The target is the ribosome association toxin RatA from Salinisphaera.

Target sequence: MDVTRESGRYAVDAVIMLNVPPGIAFRAATDYERLPEFNPSIERSERLGDDRLRSDVRLCVAFFCRTIEQVMTYRERAPTRIDMQVVSDAGDLETGHADWRFEAAEAGTRMAFRAEIEPAFWVPPVIGPYLIARELRAQARTTAEAIERLGADYQAVNGDD

Starting minibinder sequence: NNFFYFEDLDPEKMSIAELEWNVDIAEMMIEMLREAIKNTDDEDEREEYEEMLENSEEMLERFKEAIKEKEEEEQ

Here is the predicted structure of the unmutated complex.
């Protein structure tokens, strides 16, 4: 897992193995308005139409937390990729993007996450890159767990494996 | 906008290892906030950093007290 910082920008990537098939993982990951049921860091998730999403996500740097309020545009390439981009002037990030990729793996799905954010708030020097990376990795893990639980919910309802 | 809100942590529910990590982080935050306060010319930024510093100092004290209480329980 790598973290880079350039002029107040913070980038992270992570790879997480999911125990559901890629189609299920993608369906769960794009079920934006249900993800908060399984990921408590997502405080609000609302489709606005025209491929826009209102997203309020709790982000913590050490023991200081802020709800990051933003609107994002999203592009989906089912069943393999989601790209998200922060809309300018819409919140607590100057800029931001994230992408999610889903590939079949032996036991389910290999999910690759990349994000880059430019906060509009002070980040402590020296330890800030580490703390932001730690928080973004934790967010990716929590989201992966939410994807797995929501995906399992689909399968239980359908009586399928 | 540069304001953070304080997270409502419960040190009594943390392990000693978690508490020791948080002590290290709090001490580093305090040092960095003191430098930020010294170096800023913006009064609004200074006030925000001073609030964060005060909160960090409070949290440091709470983490240390929790460690002390857990060590007393170990005999």
């Amino acid at each position: 897992m790598d973290v880079t910082r350039e002029s107040g920008r913070y980038a992270v990537d992570a790879v997480i193995m999911l125990n559901v098939p890629p189609g299920i993982a993608f369906r769960a990951a794009t079920d934006y308005e249900r993800l908060p049921e399984f990921n408590p860091s997502i405080e609000r998730s609302e489709r606005l139409g025209d491929d826009r999403l209102r997203s309020d996500v709790r982000l913590c740097v050490a023991f200081f937390c802020r709800t990051i309020e933003q609107v994002m545009t999203y592009r989906e390439r089912a069943p393999t990729r989601i790209d998200m981009q922060v809309v300018s002037d819409a919140g607590d990030l100057e800029t931001g993007h994230a992408d999610w990729r889903f590939e079949a793996a032996e036991a389910g799905t290999r999910m690759a996450f990349r994000a880059e954010i430019e906060p509009a708030f002070w980040v402590p020097p020296v330890i800030g890159p580490y703390l932001i990376a730690r928080e973004l990795r934790a967010q990716a893990r929590t989201t992966a767990e939410a994807i797995e639980r929501l995906g399992a919910d689909y399968q239980a309802v359908n009586g399928d494996d | 906008n540069n304001f953070f809100y304080f997270e409502d942590l419960d040190p009594e529910k943390m392990s000693i290892a978690e508490l020791e990590w948080n002590v290290d982080i709090a001490e580093m935050m305090i040092e960095m906030l003191r430098e930020a306060i010294k170096n800023t010319d913006d009064e609004d930024e200074r006030e925000e950093y001073e609030e964060m510093l005060e909160n960090s100092e409070e949290m440091l004290e709470r983490f240390k007290e929790a460690i002390k209480e857990k060590e007393e329980e170990e005999q």

All structures and binding outcomes here are computed predictions, not measurements.

## Trial 1: Positions 29 and 63

What do the binder replacements M29->L and F63->I do? They bring a large predicted loss, so the starting design remains the baseline. The binder's M29, in helix 1, lies against target F64, P124 and I127, while its F63, in helix 2, meets the target's own F63. The variant cannot be placed reliably, so its contacts are unknown.

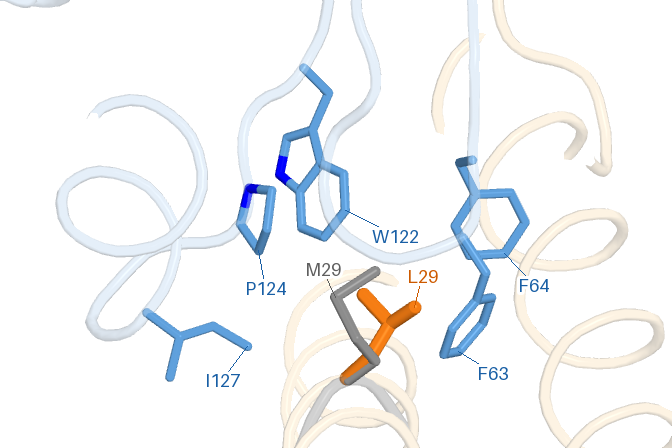
M29->L, overlaid on the earlier pose near target F64, P124 and I127, with the old side chain gray, the new one orange and target residues blue. The close-ups each come from a single predicted structure, whose polar contacts are dashed; only those that persist from model to model count as bonds in the text.

## Trial 2: Positions 4 and 49

How does F4->W fare with Y49->F? The pair ranks higher and becomes the baseline. In the binder's opening loop, W4 retains contact with target F64, C65, R66 and F121, reaches V61 and hydrogen-bonds to the backbone of W122. Binder position 49, in helix 2, touches target W122 either way. Tryptophan's larger ring and NH donor plausibly explain the gain, though neither replacement is tested alone.

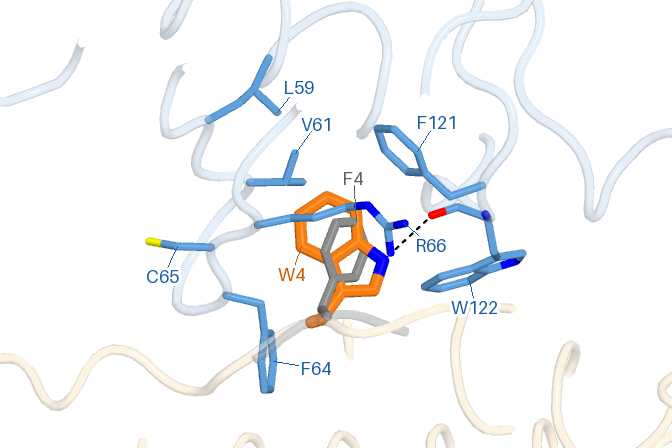
F4->W among target V61, F64, R66, F121 and W122.

## Trial 3: Positions 5 and 21

Do Y5->E and W21->F shift the ranking? It stays about level, and the baseline stands. In the loop, E5 keeps the backbone hydrogen bond to target C65 but trades packing against C65 and R66 for a salt bridge with R58. In helix 1, F21 meets target Y130 instead of L131 and R134. These exchanges may offset one another.

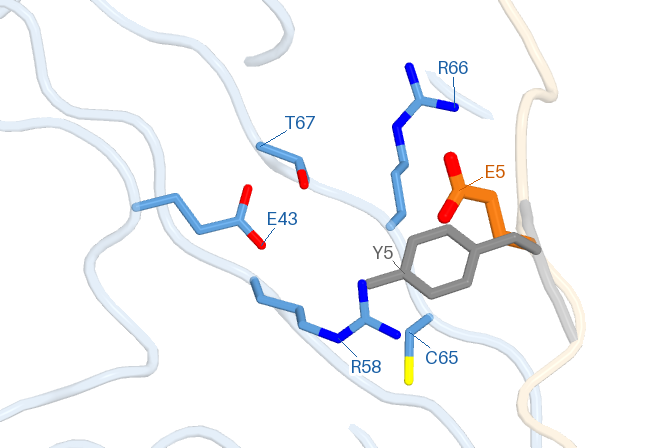
Y5->E beside target R58, C65 and R66.

## Trial 4: Positions 9 and 26

What follows from L9->I and A26->G? A predicted loss, so neither is kept. Loop residue L9 and helix 1 residue A26 both rest against target F63, which their replacements hardly reach. New hydrogen bonds to target R66 elsewhere apparently fail to make up for uncovering that ring, and glycine may also loosen the helix.

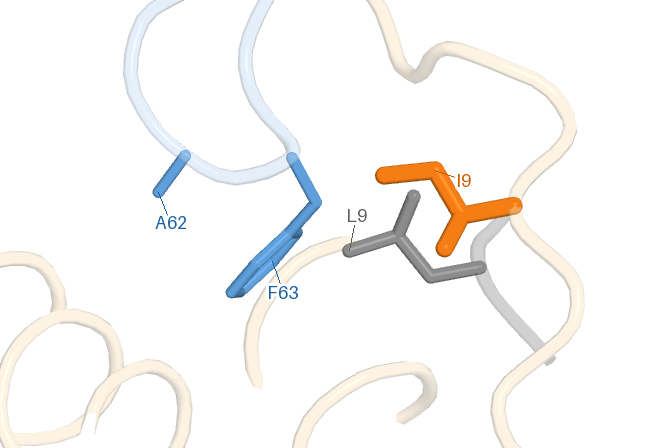
L9->I near target A62 and F63.

## Trial 5: Positions 5, 7 and 55

Where do Y5->E, E7->G and N55->D leave the design? It ranks lower and is set aside. The loop's backbone hydrogen bonds to target C65 and F63 survive, but positions 5 and 7 stop packing against C65. In helix 2, D55 still touches target F64. Since E5 also appears in a level result, glycine's flexibility or aspartate's charge beside a ring are likelier causes.

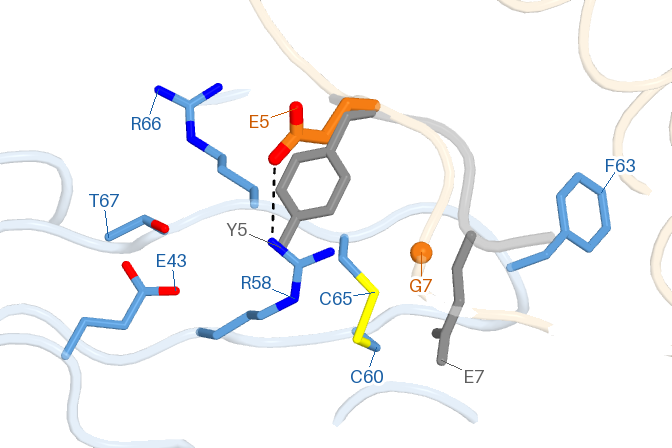
Y5->E and E7->G alongside target R58, F63, C65 and R66.

## Trial 6: Positions 3 and 26

What happens with F3->Y and A26->R? The predicted loss is large, and the baseline holds. Loop position 3 only grazes the target either way. R26 still meets target F63, but the binder's F63 loses that contact, and binder W4 loses its hydrogen bond. A long, charged side chain probably crowds a space suited to alanine.

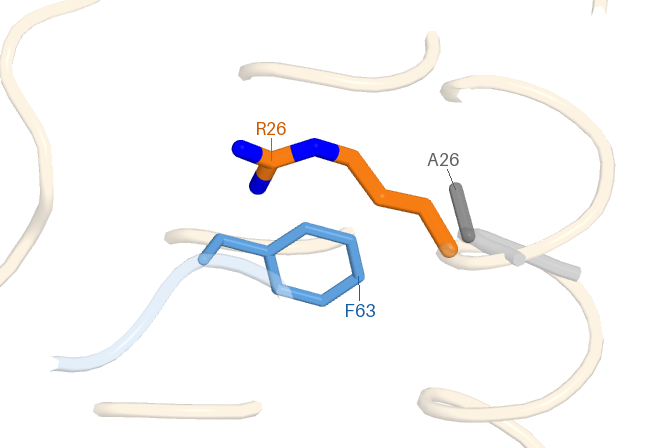
A26->R next to target F63.

## Trial 7: Positions 6 and 36

How do F6->V and A36->E compare with the baseline? They give a predicted gain and are carried forward. In the loop, V6 keeps contact with target F64 while giving up F63. In helix 1, E36 adds a hydrogen bond to its packing against target W122, whose ring NH can pair with a carboxylate. Binder M52 and S56 also pick up target W122 and F63, respectively. Either replacement could be responsible.

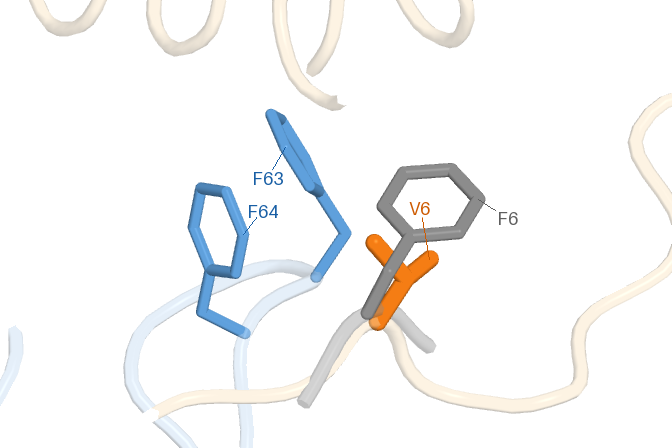
F6->V beside target F63 and F64.

## Trial 8: Positions 3, 25 and 33

What is the effect of F3->L, I25->N and L33->M? The variant ranks lower and is dropped. Position 3 remains peripheral, and M33 touches target W122 as leucine does. The clearest change is at position 25 in helix 1, where isoleucine against target L131 gives way to asparagine against A62. Losing that hydrophobic pairing may account for the result.

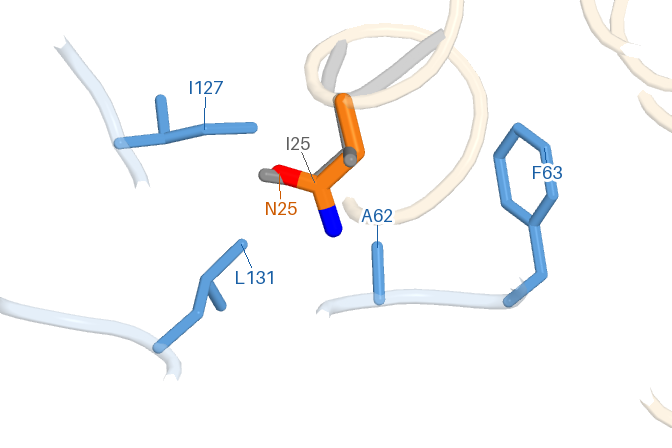
I25->N near target A62 and L131.

## Trial 9: Positions 5 and 22

What about Y5->L with N22->I? This pair ranks far lower, leaving the baseline in place. Binder Y5 lies along target C65 and R66, while N22 in helix 1 only brushes target F63. The variant has no dependable modeled position, so contacts cannot explain the loss.

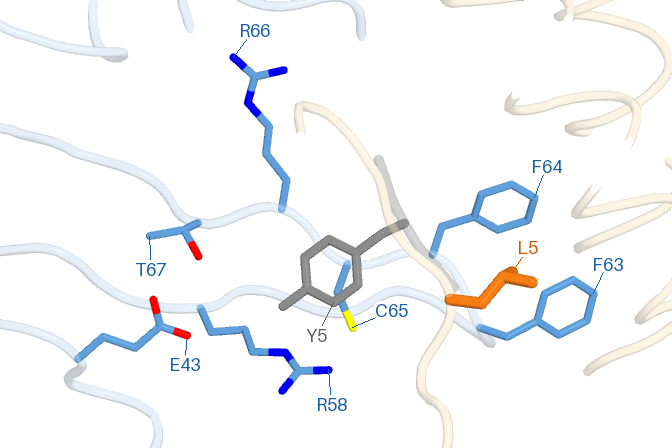
Y5->L with target R58, C65 and R66.

## Trial 10: Positions 22, 32 and 55

How does the design respond to N22->H, M32->I and N55->Q? It ranks higher, and all three join the baseline. H22 still only skims target F63, I32 in helix 1 keeps target P125 and I127 but leaves P124, and Q55 stays against target F64. The unchanged binder W21 gains packing and a hydrogen bond with target Y130, suggesting an indirect benefit.

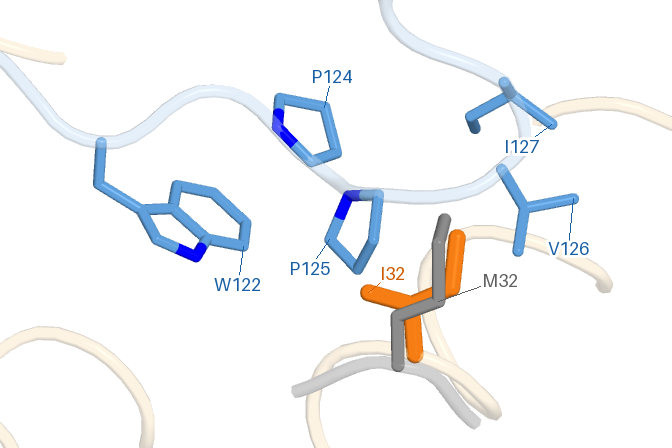
M32->I by target P124, P125 and I127.

## Trial 11: Positions 4 and 32

What comes of W4->E and I32->Y? A large predicted loss rules the pair out. E4 makes a backbone hydrogen bond to target C65 but gives up all of tryptophan's packing, and neighboring Y5 loses its hold too. Y32 adds contacts with target W122 and V126 and a hydrogen bond to the P125 backbone. Removing the loop's aromatic anchor therefore seems the likelier cause.

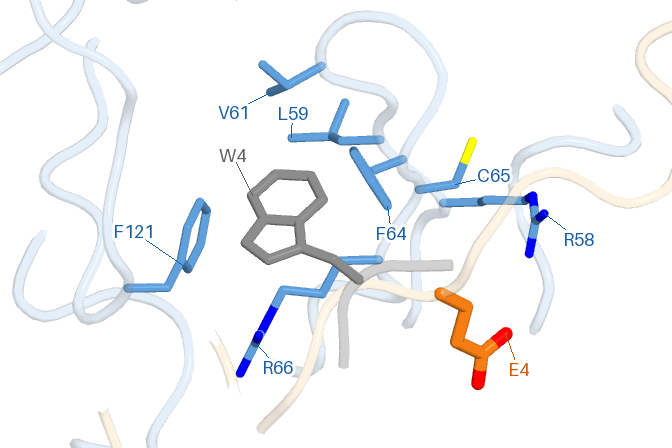
W4->E among target V61, F64, C65, R66 and F121.

## Trial 12: Positions 6 and 21

Where do V6->E and W21->S rank? Far lower than the baseline, which is retained. E6 loses valine's contact with target F64, and S21 has no lasting contact where tryptophan spans target Y130, L131 and R134. Both replacements remove nonpolar surface from the interface, so both may contribute.

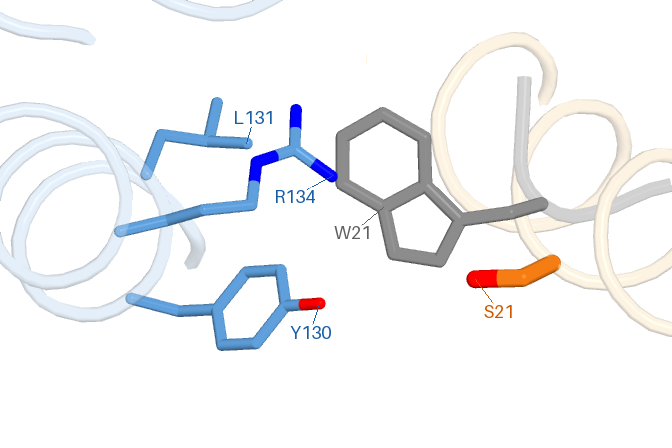
W21->S opposite target Y130, L131 and R134.

## Trial 13: Positions 3, 5 and 7

Do F3->Y, Y5->H and E7->N make a difference? The ranking is essentially unchanged, and none is adopted. Y3 stays at the margin, H5 gives up packing on target R66 but adds a hydrogen bond to the C65 backbone, and N7 adds one to target R58. The loop's backbone pairing and its packing on target C65 persist, which may explain the tolerance.

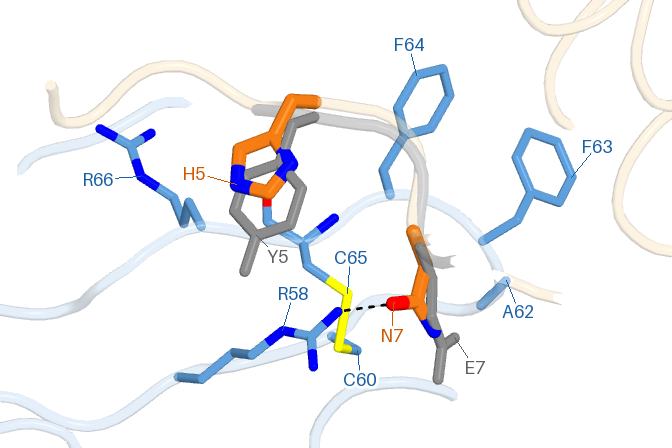
Y5->H and E7->N along target R58, F63, C65 and R66.

## Trial 14: Positions 25, 49 and 52

What do I25->F, F49->I and M52->I produce? The result is a large predicted loss, and they are discarded. F25 leaves target L131 for a broad patch spanning V61 to F64, V126 and I127. Meanwhile, both helix 2 replacements lose target W122, and binder W21 loses target Y130. The bulky F25 may displace its neighbors, or the isoleucines may leave target W122 too exposed.

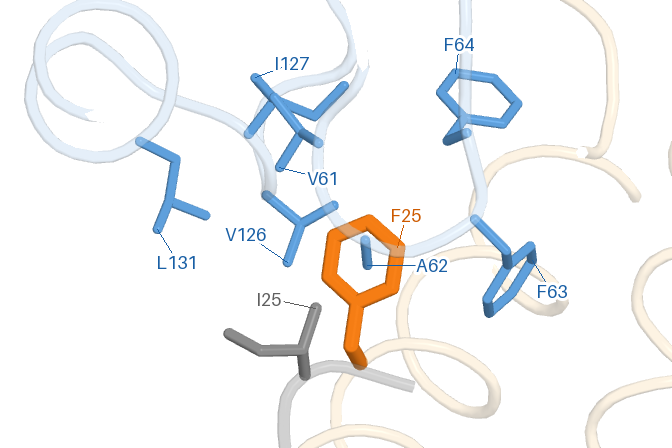
I25->F amid target V61, A62, F63, F64, V126 and I127.

## Trial 15: Positions 21, 22 and 29

How do W21->Y, H22->V and M29->Q fare in helix 1? They rank far lower, so the baseline stays. There, W21 covers target Y130, L131 and R134, H22 contributes little contact, and M29 meets target F64 and P124. No reliable pose emerges for the variant. Both trials that replace M29 end this way, hinting that its flexible, nonpolar chain matters, though neither isolates it.

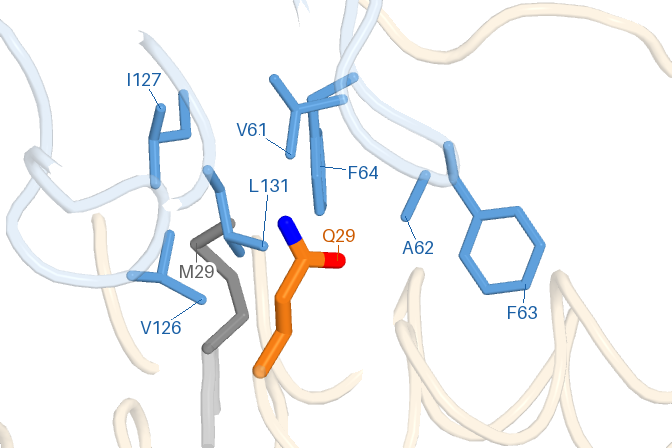
M29->Q with target F63, F64 and I127.

## Trial 16: Positions 3 and 5

What changes with F3->G and Y5->E? The design ranks about the same, and the baseline is kept. Position 3 scarcely meets the target with or without its ring. E5 loses tyrosine's packing but preserves the backbone hydrogen bond to target C65, suggesting that this ring is dispensable too.

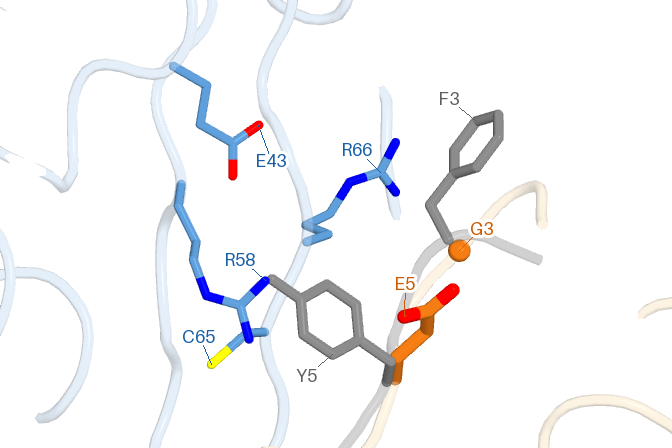
Y5->E and F3->G near target R58, C65 and R66.

## What the predictions favor

The best design comes from trial 10 and ranks far higher than the start, with a confidently modeled interface. It carries F4->W, F6->V, N22->H, M32->I, A36->E, Y49->F and N55->Q.

Final sequence: NNFWYVEDLDPEKMSIAELEWHVDIAEMMIEILREEIKNTDDEDEREEFEEMLEQSEEMLERFKEAIKEKEEEEQ

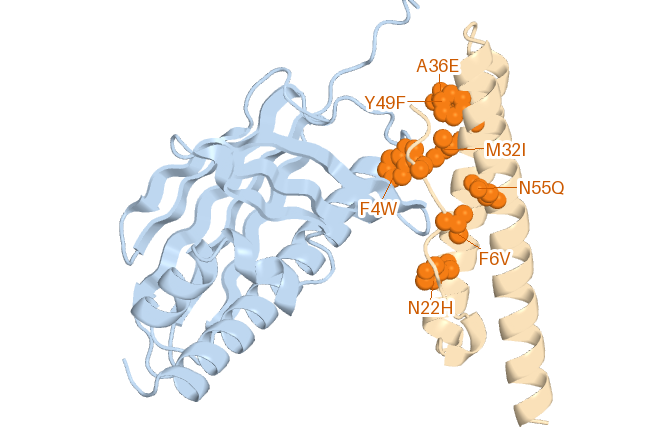
The final complex, with the target pale blue, the binder pale orange and side chains that differ from the start as orange spheres.

The predictions favor a binder loop whose backbone at positions 5 and 7 pairs with target C65 and F63, with tryptophan at 4 as an anchor and nonpolar valine at 6. Position 3 appears permissive, and 5 can accept glutamate or histidine.

On the binder's helices, they favor W21 against target Y130, L131 and R134, I25 against target L131, small A26 beside target F63, and flexible M29 against target F64 and P124. Binder I32 covers target P125 and I127, while binder L33, E36, F49 and M52 surround target W122.

Because every trial combines replacements, the cautions are inferences: avoid charge at binder positions 4, 6 and 26, glycine at 7 or 26, a small polar residue at 21, polar or bulky residues at 25, replacing M29, and changes at 49 and 52 that uncover target W122.